# Minibinder variants against human Mucin-6 (MUC6)

Target, MUC6: GHCSLEGGSFVTTFDARPYRFHGTCTYILLQSPQLPEDGALMAVYDKSGVSHSETSLVAVVYLSRQDKIVISQDEVVTNNGEAKWLPYKTRNITVFRQTSTHLQMATSFGLELVVQLRPIFQAYVTVGPQFRGQTRGLCGNFNGDTTDDFTTSMGIAEGTASLFVDSWRAGNCPAALERETDPCS

Starting binder: SMKRIRVYIIVEGDVEKIFEASDKIFEIQEELGVEVFSYINEEDGKLVVVIYVNGDEEKVKEFVERVREILKELGAKVEVEEEEL

Co-folded model of the target and the binder:
Amino acid sequence: GHCSLEGGSFVTTFDARPYRFHGTCTYILLQSPQLPEDGALMAVYDKSGVSHSETSLVAVVYLSRQDKIVISQDEVVTNNGEAKWLPYKTRNITVFRQTSTHLQMATSFGLELVVQLRPIFQAYVTVGPQFRGQTRGLCGNFNGDTTDDFTTSMGIAEGTASLFVDSWRAGNCPAALERETDPCS
Amino acid sequence: SMKRIRVYIIVEGDVEKIFEASDKIFEIQEELGVEVFSYINEEDGKLVVVIYVNGDEEKVKEFVERVREILKELGAKVEVEEEEL
Repeated sequence: GHCSLEGGSFVTTFDARPYRFHGTCTYILLQSPQLPEDGALMAVYDKSGVSHSETSLVAVVYLSRQDKIVISQDEVVTNNGEAKWLPYKTRNITVFRQTSTHLQMATSFGLELVVQLRPIFQAYVTVGPQFRGQTRGLCGNFNGDTTDDFTTSMGIAEGTASLFVDSWRAGNCPAALERETDPCS
Repeated sequence: SMKRIRVYIIVEGDVEKIFEASDKIFEIQEELGVEVFSYINEEDGKLVVVIYVNGDEEKVKEFVERVREILKELGAKVEVEEEEL
């Protein structure tokens, strides 16, 4: 299964359902019992450009009981808040530079993440077949049926991306427009 | 030299009411300087709110105590799991 996070907050689910949203929060991309130690893959979006409604991906986070791996648009990789040299390896995860513009996180549990750093920060999630029907989040449920890919964190299938995306927020996210940076900070 | 810990606060109750407390929880997070994520998960067919917090041990423990009181006042069942980083 393939899920992509491209451009101005464009997402394509594991069932190939495309959508776009505008938000400035951390969102659950993928939860699954197939991820060890209560693992979750998350995406961080922030305001981009000059348009108030434009948002873009600024980081990808893999969170589990043991690890919090952050790959950010500043090209720094951290685990549990500590910057790491690449290649970086834990028991189940290896993060390495795939090309001058791409990083890869490979895992022993069937999750692969490729992050394009330049020219635009984008992410590509691949999961093995053991994840079929066992995923939740912005990447959908991977059940071969696009009609229920907009299933909220409460288990409600929605017809619009905005309600679906809002339900997958993974943190306290006050009004995103209030956090717009002033150039003199 | 400060010890860092990670705590999961697992909350069962009315999810909408739990998220209504989010402004108070955010204020405590900012005051104490801890990192917080919150999201909905499913345990045994029931929805729960998971609040992941990590940071300096003393600050995280204070966060947990204050947030637990807020959640119990809302009628939520609260379980806490602590792990060292």

Every structure here is predicted, and every binding outcome is computed from those structures rather than measured.

## Helix 1 of the binder

The first mutant carries F26R, in helix 1. The starting design is the reference, and it has no reliable pose on the target, so no contacts can be assigned to its Phe26. The mutation makes no real difference in silico. The binder's placement is still uncertain with arginine, and Phe26 stays.

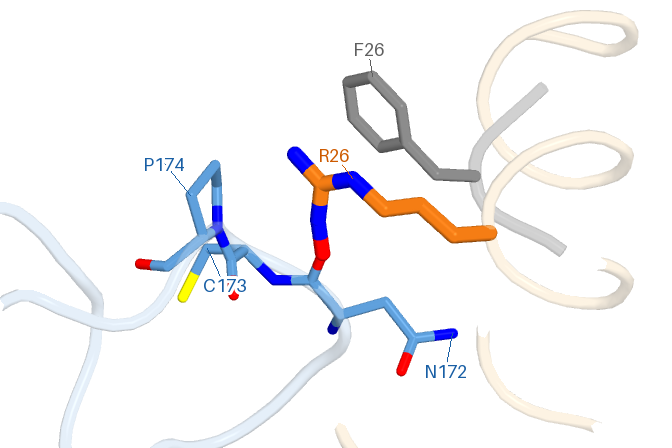
F26R near target Asn172, Cys173 and Pro174, with the old side chain in gray, the new one in orange and target residues in blue. Each close-up shows one of several predicted models, with close polar atoms joined by dashes; some don't hold up in repeat predictions, and the text doesn't count them.

F26W replaces the same phenylalanine with a larger aromatic residue. Predicted affinity rises sharply, and this mutant becomes the reference. The binder now takes a defined pose, with Trp26 against target loop residues Gly171 and Asn172. Glycine leaves its backbone exposed, and the broad indole may cover that surface better than a phenyl ring can.

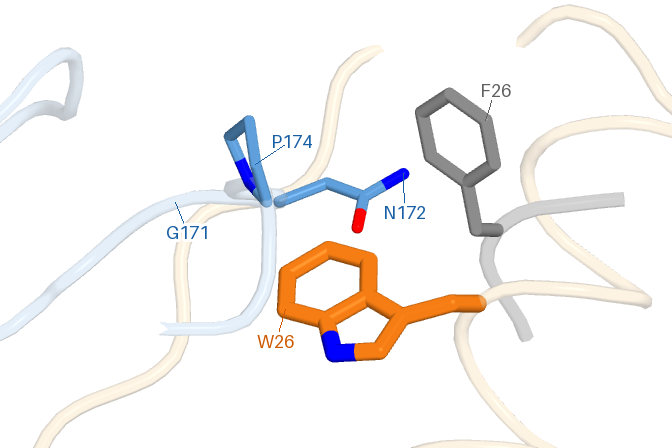
F26W with target Gly171, Asn172 and Pro174.

W26M exchanges the indole lying on target Gly171 and Asn172 for a flexible thioether. The change is computed to be strongly unfavorable, so Trp26 is kept. The pose is uncertain again, which suggests that hydrophobic character alone is insufficient here.

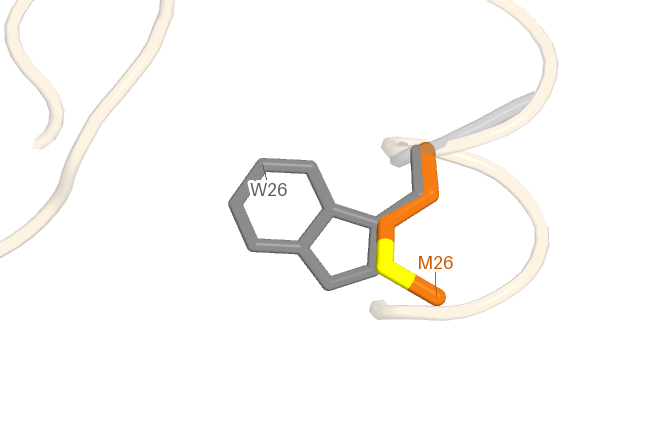
W26M, with the previous binder superimposed on the new pose and no target residue near enough to draw.

## Strands 1 and 2 and the helix

Y8F removes the hydroxyl from Tyr8 in binder strand 1, a residue that hydrogen-bonds to the backbone of target Ser64 and rests on Arg65. Predicted affinity is essentially unchanged, and the reference keeps tyrosine. Phe8 lacks the hydrogen bond but lies against target Leu63, Ser64 and Arg65, while other contacts shift across the interface. The hydroxyl appears dispensable, perhaps because wider packing offsets its loss.

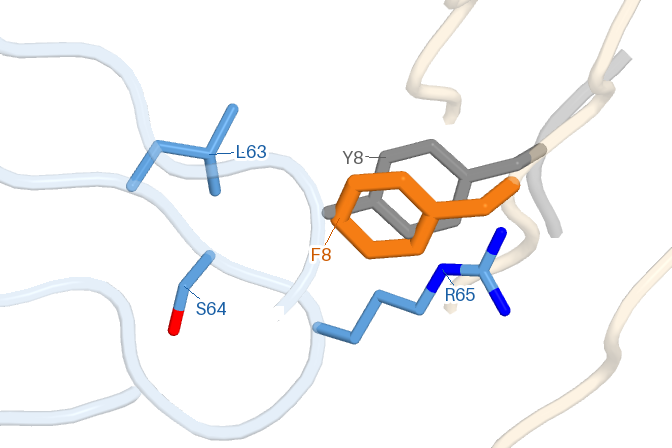
Y8F with target Leu63, Ser64 and Arg65.

I40T alters binder strand 2, where Ile40 sits against target Ser153 and Met154 and hydrogen-bonds through its backbone to Gln31. The mutant underperforms by a wide margin in silico and is dropped. It can no longer be placed reliably on the target. Threonine retains the backbone groups and the beta branch, so the likely cause is a smaller, more polar side chain beside target Met154.

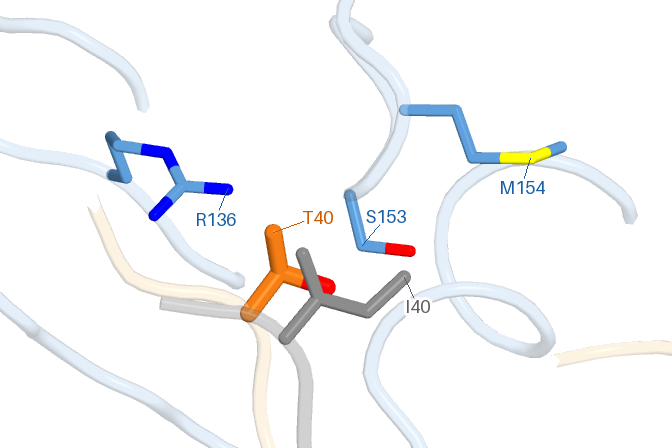
I40T with target Arg136, Ser153 and Met154.

Back on the helix, W26L puts a branched aliphatic group in place of the ring covering target Gly171 and Asn172. Predicted affinity falls steeply, and Trp26 remains. Like phenylalanine, arginine and methionine, leucine gives no dependable pose, pointing to a need for the size and shape of the indole.

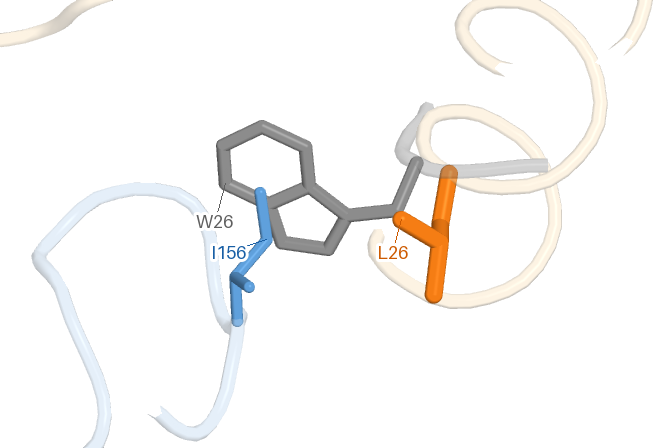
W26L with target Ile156, the previous binder superimposed on the new pose.

Y8W enlarges the binder tyrosine that contacts target Arg65 and bonds to the Ser64 backbone. It is computed to be favorable and joins F26W in the reference. Trp8 gives up the hydrogen bond and spans target Leu63, Ser64 and Arg65. Phenylalanine reaches the same residues without a gain, so the benefit probably comes from the larger ring surface.

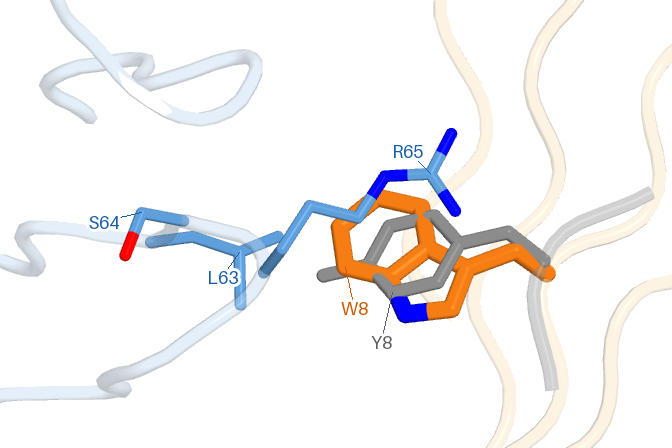
Y8W with target Leu63, Ser64 and Arg65.

## Polar side chains near target Arg136, Asn172 and Lys68

E42D shortens Glu42 of binder strand 2, which only grazes target Arg136. Predicted affinity falls, and glutamate is retained. Asp42 makes similarly faint contact, so the local picture does not explain the result. Elsewhere, binder Trp8 loses target Leu63, Trp26 trades target Gly171 for Pro174, and the backbone bond from binder Ser38 moves from target Ala170 to Gly171. A shifted pose may be responsible.

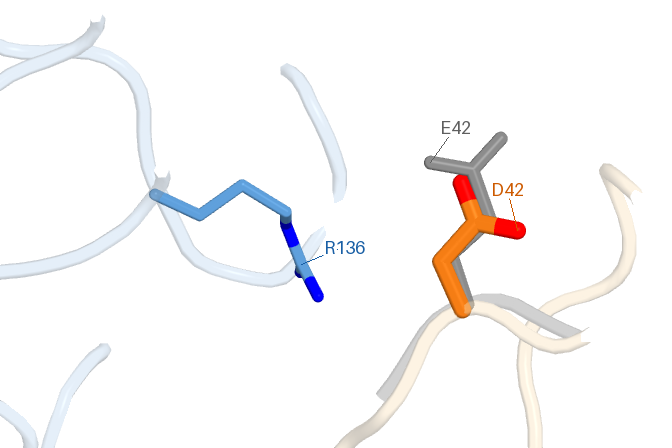
E42D with target Arg136.

E30Q neutralizes Glu30, a helix 1 residue hydrogen-bonded to target Asn172. This mutant underperforms in silico and is set aside. Gln30 finds no consistent partner. New hydrogen bonds appear elsewhere, but binder Trp8 loses target Ser64, Trp26 loses target Gly171, and Ile40 loses its bond to target Gln31. The carboxylate, a stronger acceptor than the amide, may help hold the helix in position.

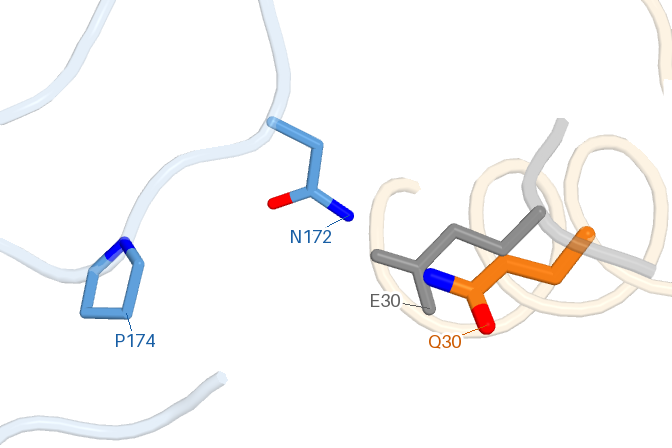
E30Q with target Asn172 and Pro174.

N41R introduces a long, positive side chain in binder strand 2, where Asn41 makes only marginal contact with target Gln31 and Arg136. Predicted affinity rises, and the mutation is carried forward. Arg41 lies against target Gln31 and Asp38 and forms a salt bridge with the latter, which apparently outweighs the nearby positive charge of target Arg65. Binder Phe19 and Ser22 also pick up target Arg169, while Phe37 loses target Lys68.

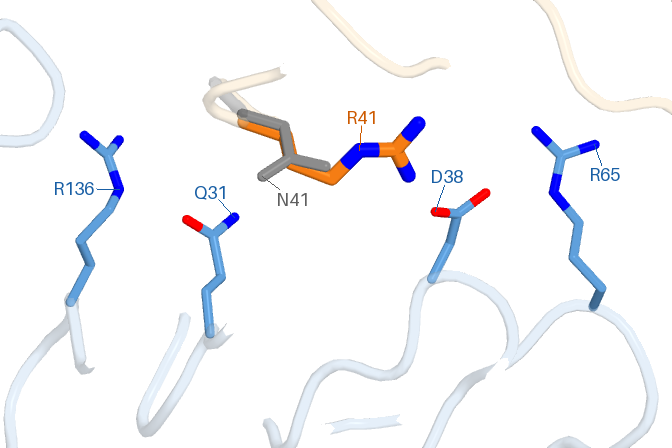
N41R with target Gln31, Asp38, Arg65 and Arg136.

N54Q lengthens Asn54 of binder strand 3, which just brushes target Lys68. The change is computed to be unfavorable and is not adopted. Gln54 still scarcely reaches the lysine. Among other rearrangements, binder Arg41 loses its salt bridge to target Asp38 and Ser22 loses its hydrogen bond to target Arg169, so the cost may be indirect.

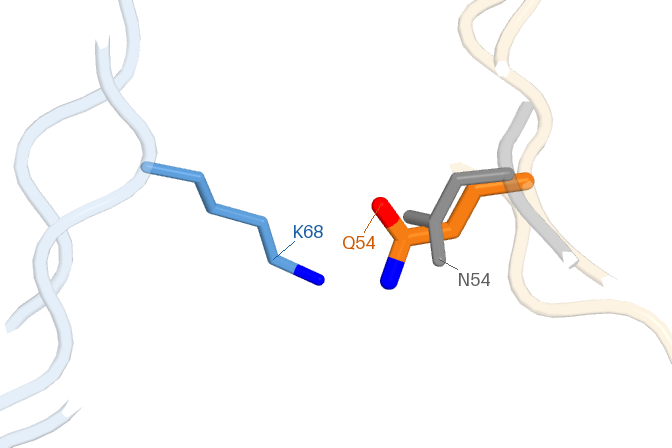
N54Q with target Lys68.

N54E places a carboxylate at the same site, again replacing the asparagine at the fringe of target Lys68. The mutant outperforms the reference in silico and takes its place. Glu54 forms a salt bridge with that lysine, although binder Phe19 and Ser22 let go of target Arg169. Glutamine has nearly the same length and shape, so the charge is the likely source of the gain.

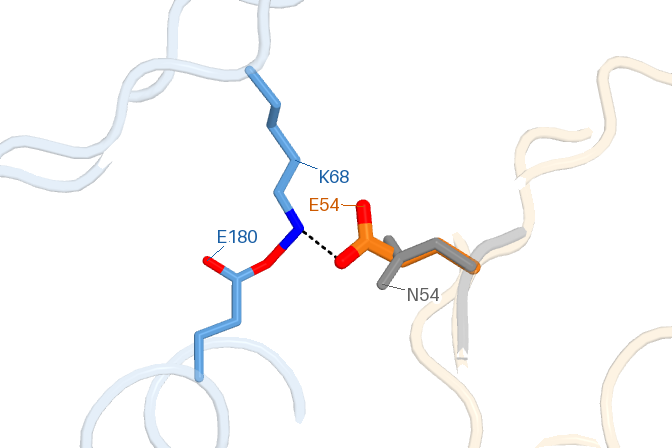
N54E with target Lys68 and Glu180.

## Strand contacts with target Ala170, Arg65 and Lys68

S38M gives binder strand 2 a longer, nonpolar side chain at Ser38, whose backbone pairs with that of target Ala170. Predicted affinity holds about level, and serine stays. Met38 preserves the hydrogen bond, as expected for a contact between main chains. Elsewhere, binder Gln29 and Phe37 gain contacts while Trp8 and Glu16 lose some, and these changes may cancel out.

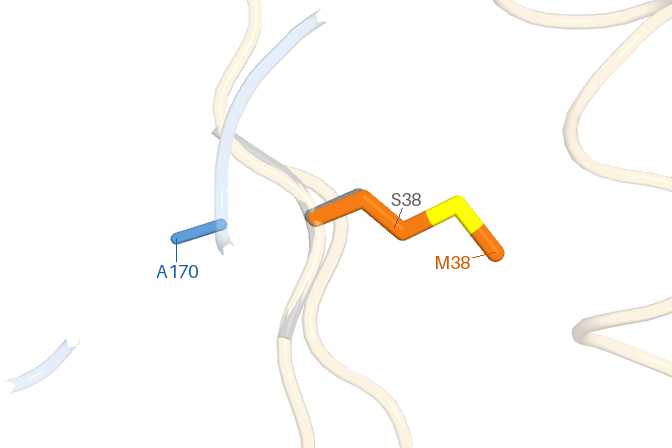
S38M with target Ala170.

W8Q swaps the binder indole spanning target Leu63, Ser64 and Arg65 for a polar amide. The result is a large fall in predicted affinity, so Trp8 is kept. Gln8 contacts and hydrogen-bonds to target Asp38 and Arg65, but leaves Leu63 and Ser64. Binder Glu30 also loses target Asn172, and Tyr39 moves from target Met42 and Ala170 to Asp38 and Ala40. The new polar bonds seem a poor substitute for aromatic packing, whether from tyrosine, phenylalanine or tryptophan.

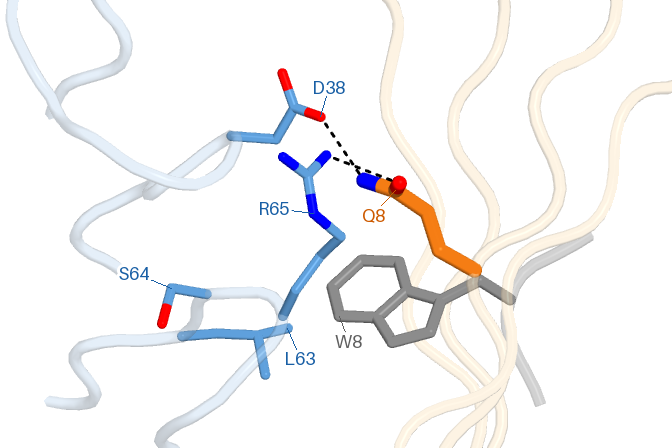
W8Q with target Asp38, Leu63, Ser64 and Arg65.

E35W puts an indole in place of Glu35, a residue of binder strand 2 that is salt-bridged to target Lys68. The mutation is computed to be unfavorable, and the reference stands. Trp35 makes only glancing contact with the lysine, and binder Glu42 comes away from target Arg136. The mutant probably suffers from giving up a charge pair for very little packing.

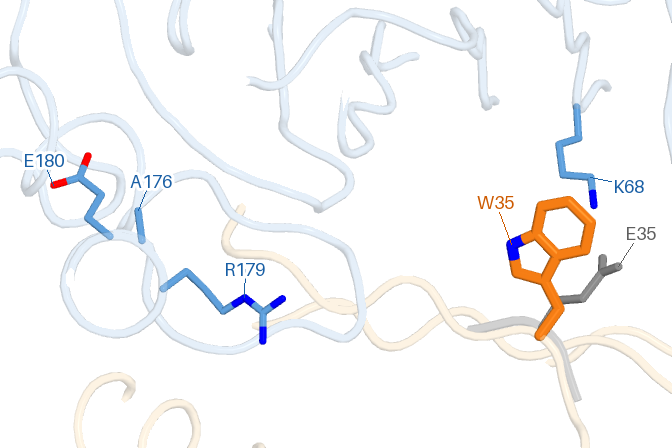
E35W with target Lys68, Ala176, Arg179 and Glu180.

## The whole interface

The best design overall is Y8W+F26W+N41R+N54E. It far outperforms the start in silico, and its interface is predicted with confidence.

Final binder: SMKRIRVWIIVEGDVEKIFEASDKIWEIQEELGVEVFSYIREEDGKLVVVIYVEGDEEKVKEFVERVREILKELGAKVEVEEEEL

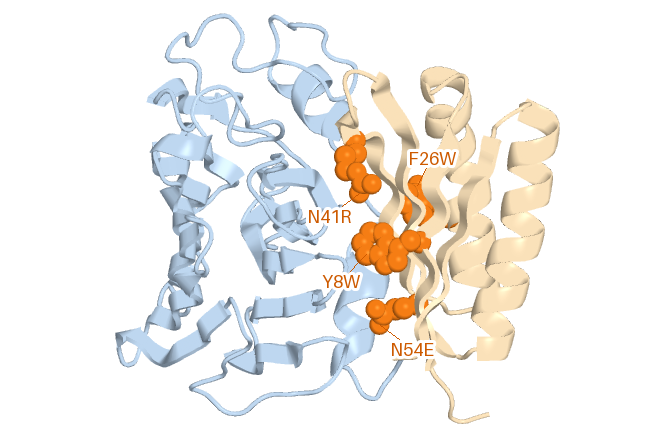
The final complex, with the target in pale blue, the binder in pale orange and the side chains of Y8W+F26W+N41R+N54E as orange spheres.

The predictions favor broad aromatic side chains on the target's loops. Binder position 26 needs tryptophan, the only residue tried there that gives a defined pose, lying over target Ala170, Gly171 and Asn172. Position 8 accepts tyrosine or phenylalanine but does best with tryptophan against target Leu63, Ser64 and Arg65.

Binder strand 2 supplies backbone hydrogen bonds and nonpolar packing. Ile40 is strongly preferred over threonine beside target Met154, whereas position 38 bonds through its backbone and tolerates serine or methionine. In the model, binder Phe37 and Tyr39 together cover target Thr26, Ile28, Met42, Leu63 and Ala170, though neither is tested by mutation.

Around these contacts, the predictions favor complementary charges: binder Arg41 for target Asp38, and binder Glu35 and Glu54 for target Lys68. They also favor keeping binder Glu30 for target Asn172 and the full length of Glu42 near target Arg136. The changes they disfavor are smaller residues at position 26, polar replacements for the packing at 8 and 40, glutamine at 30 or 54, and aromatic bulk in place of the salt bridge at 35.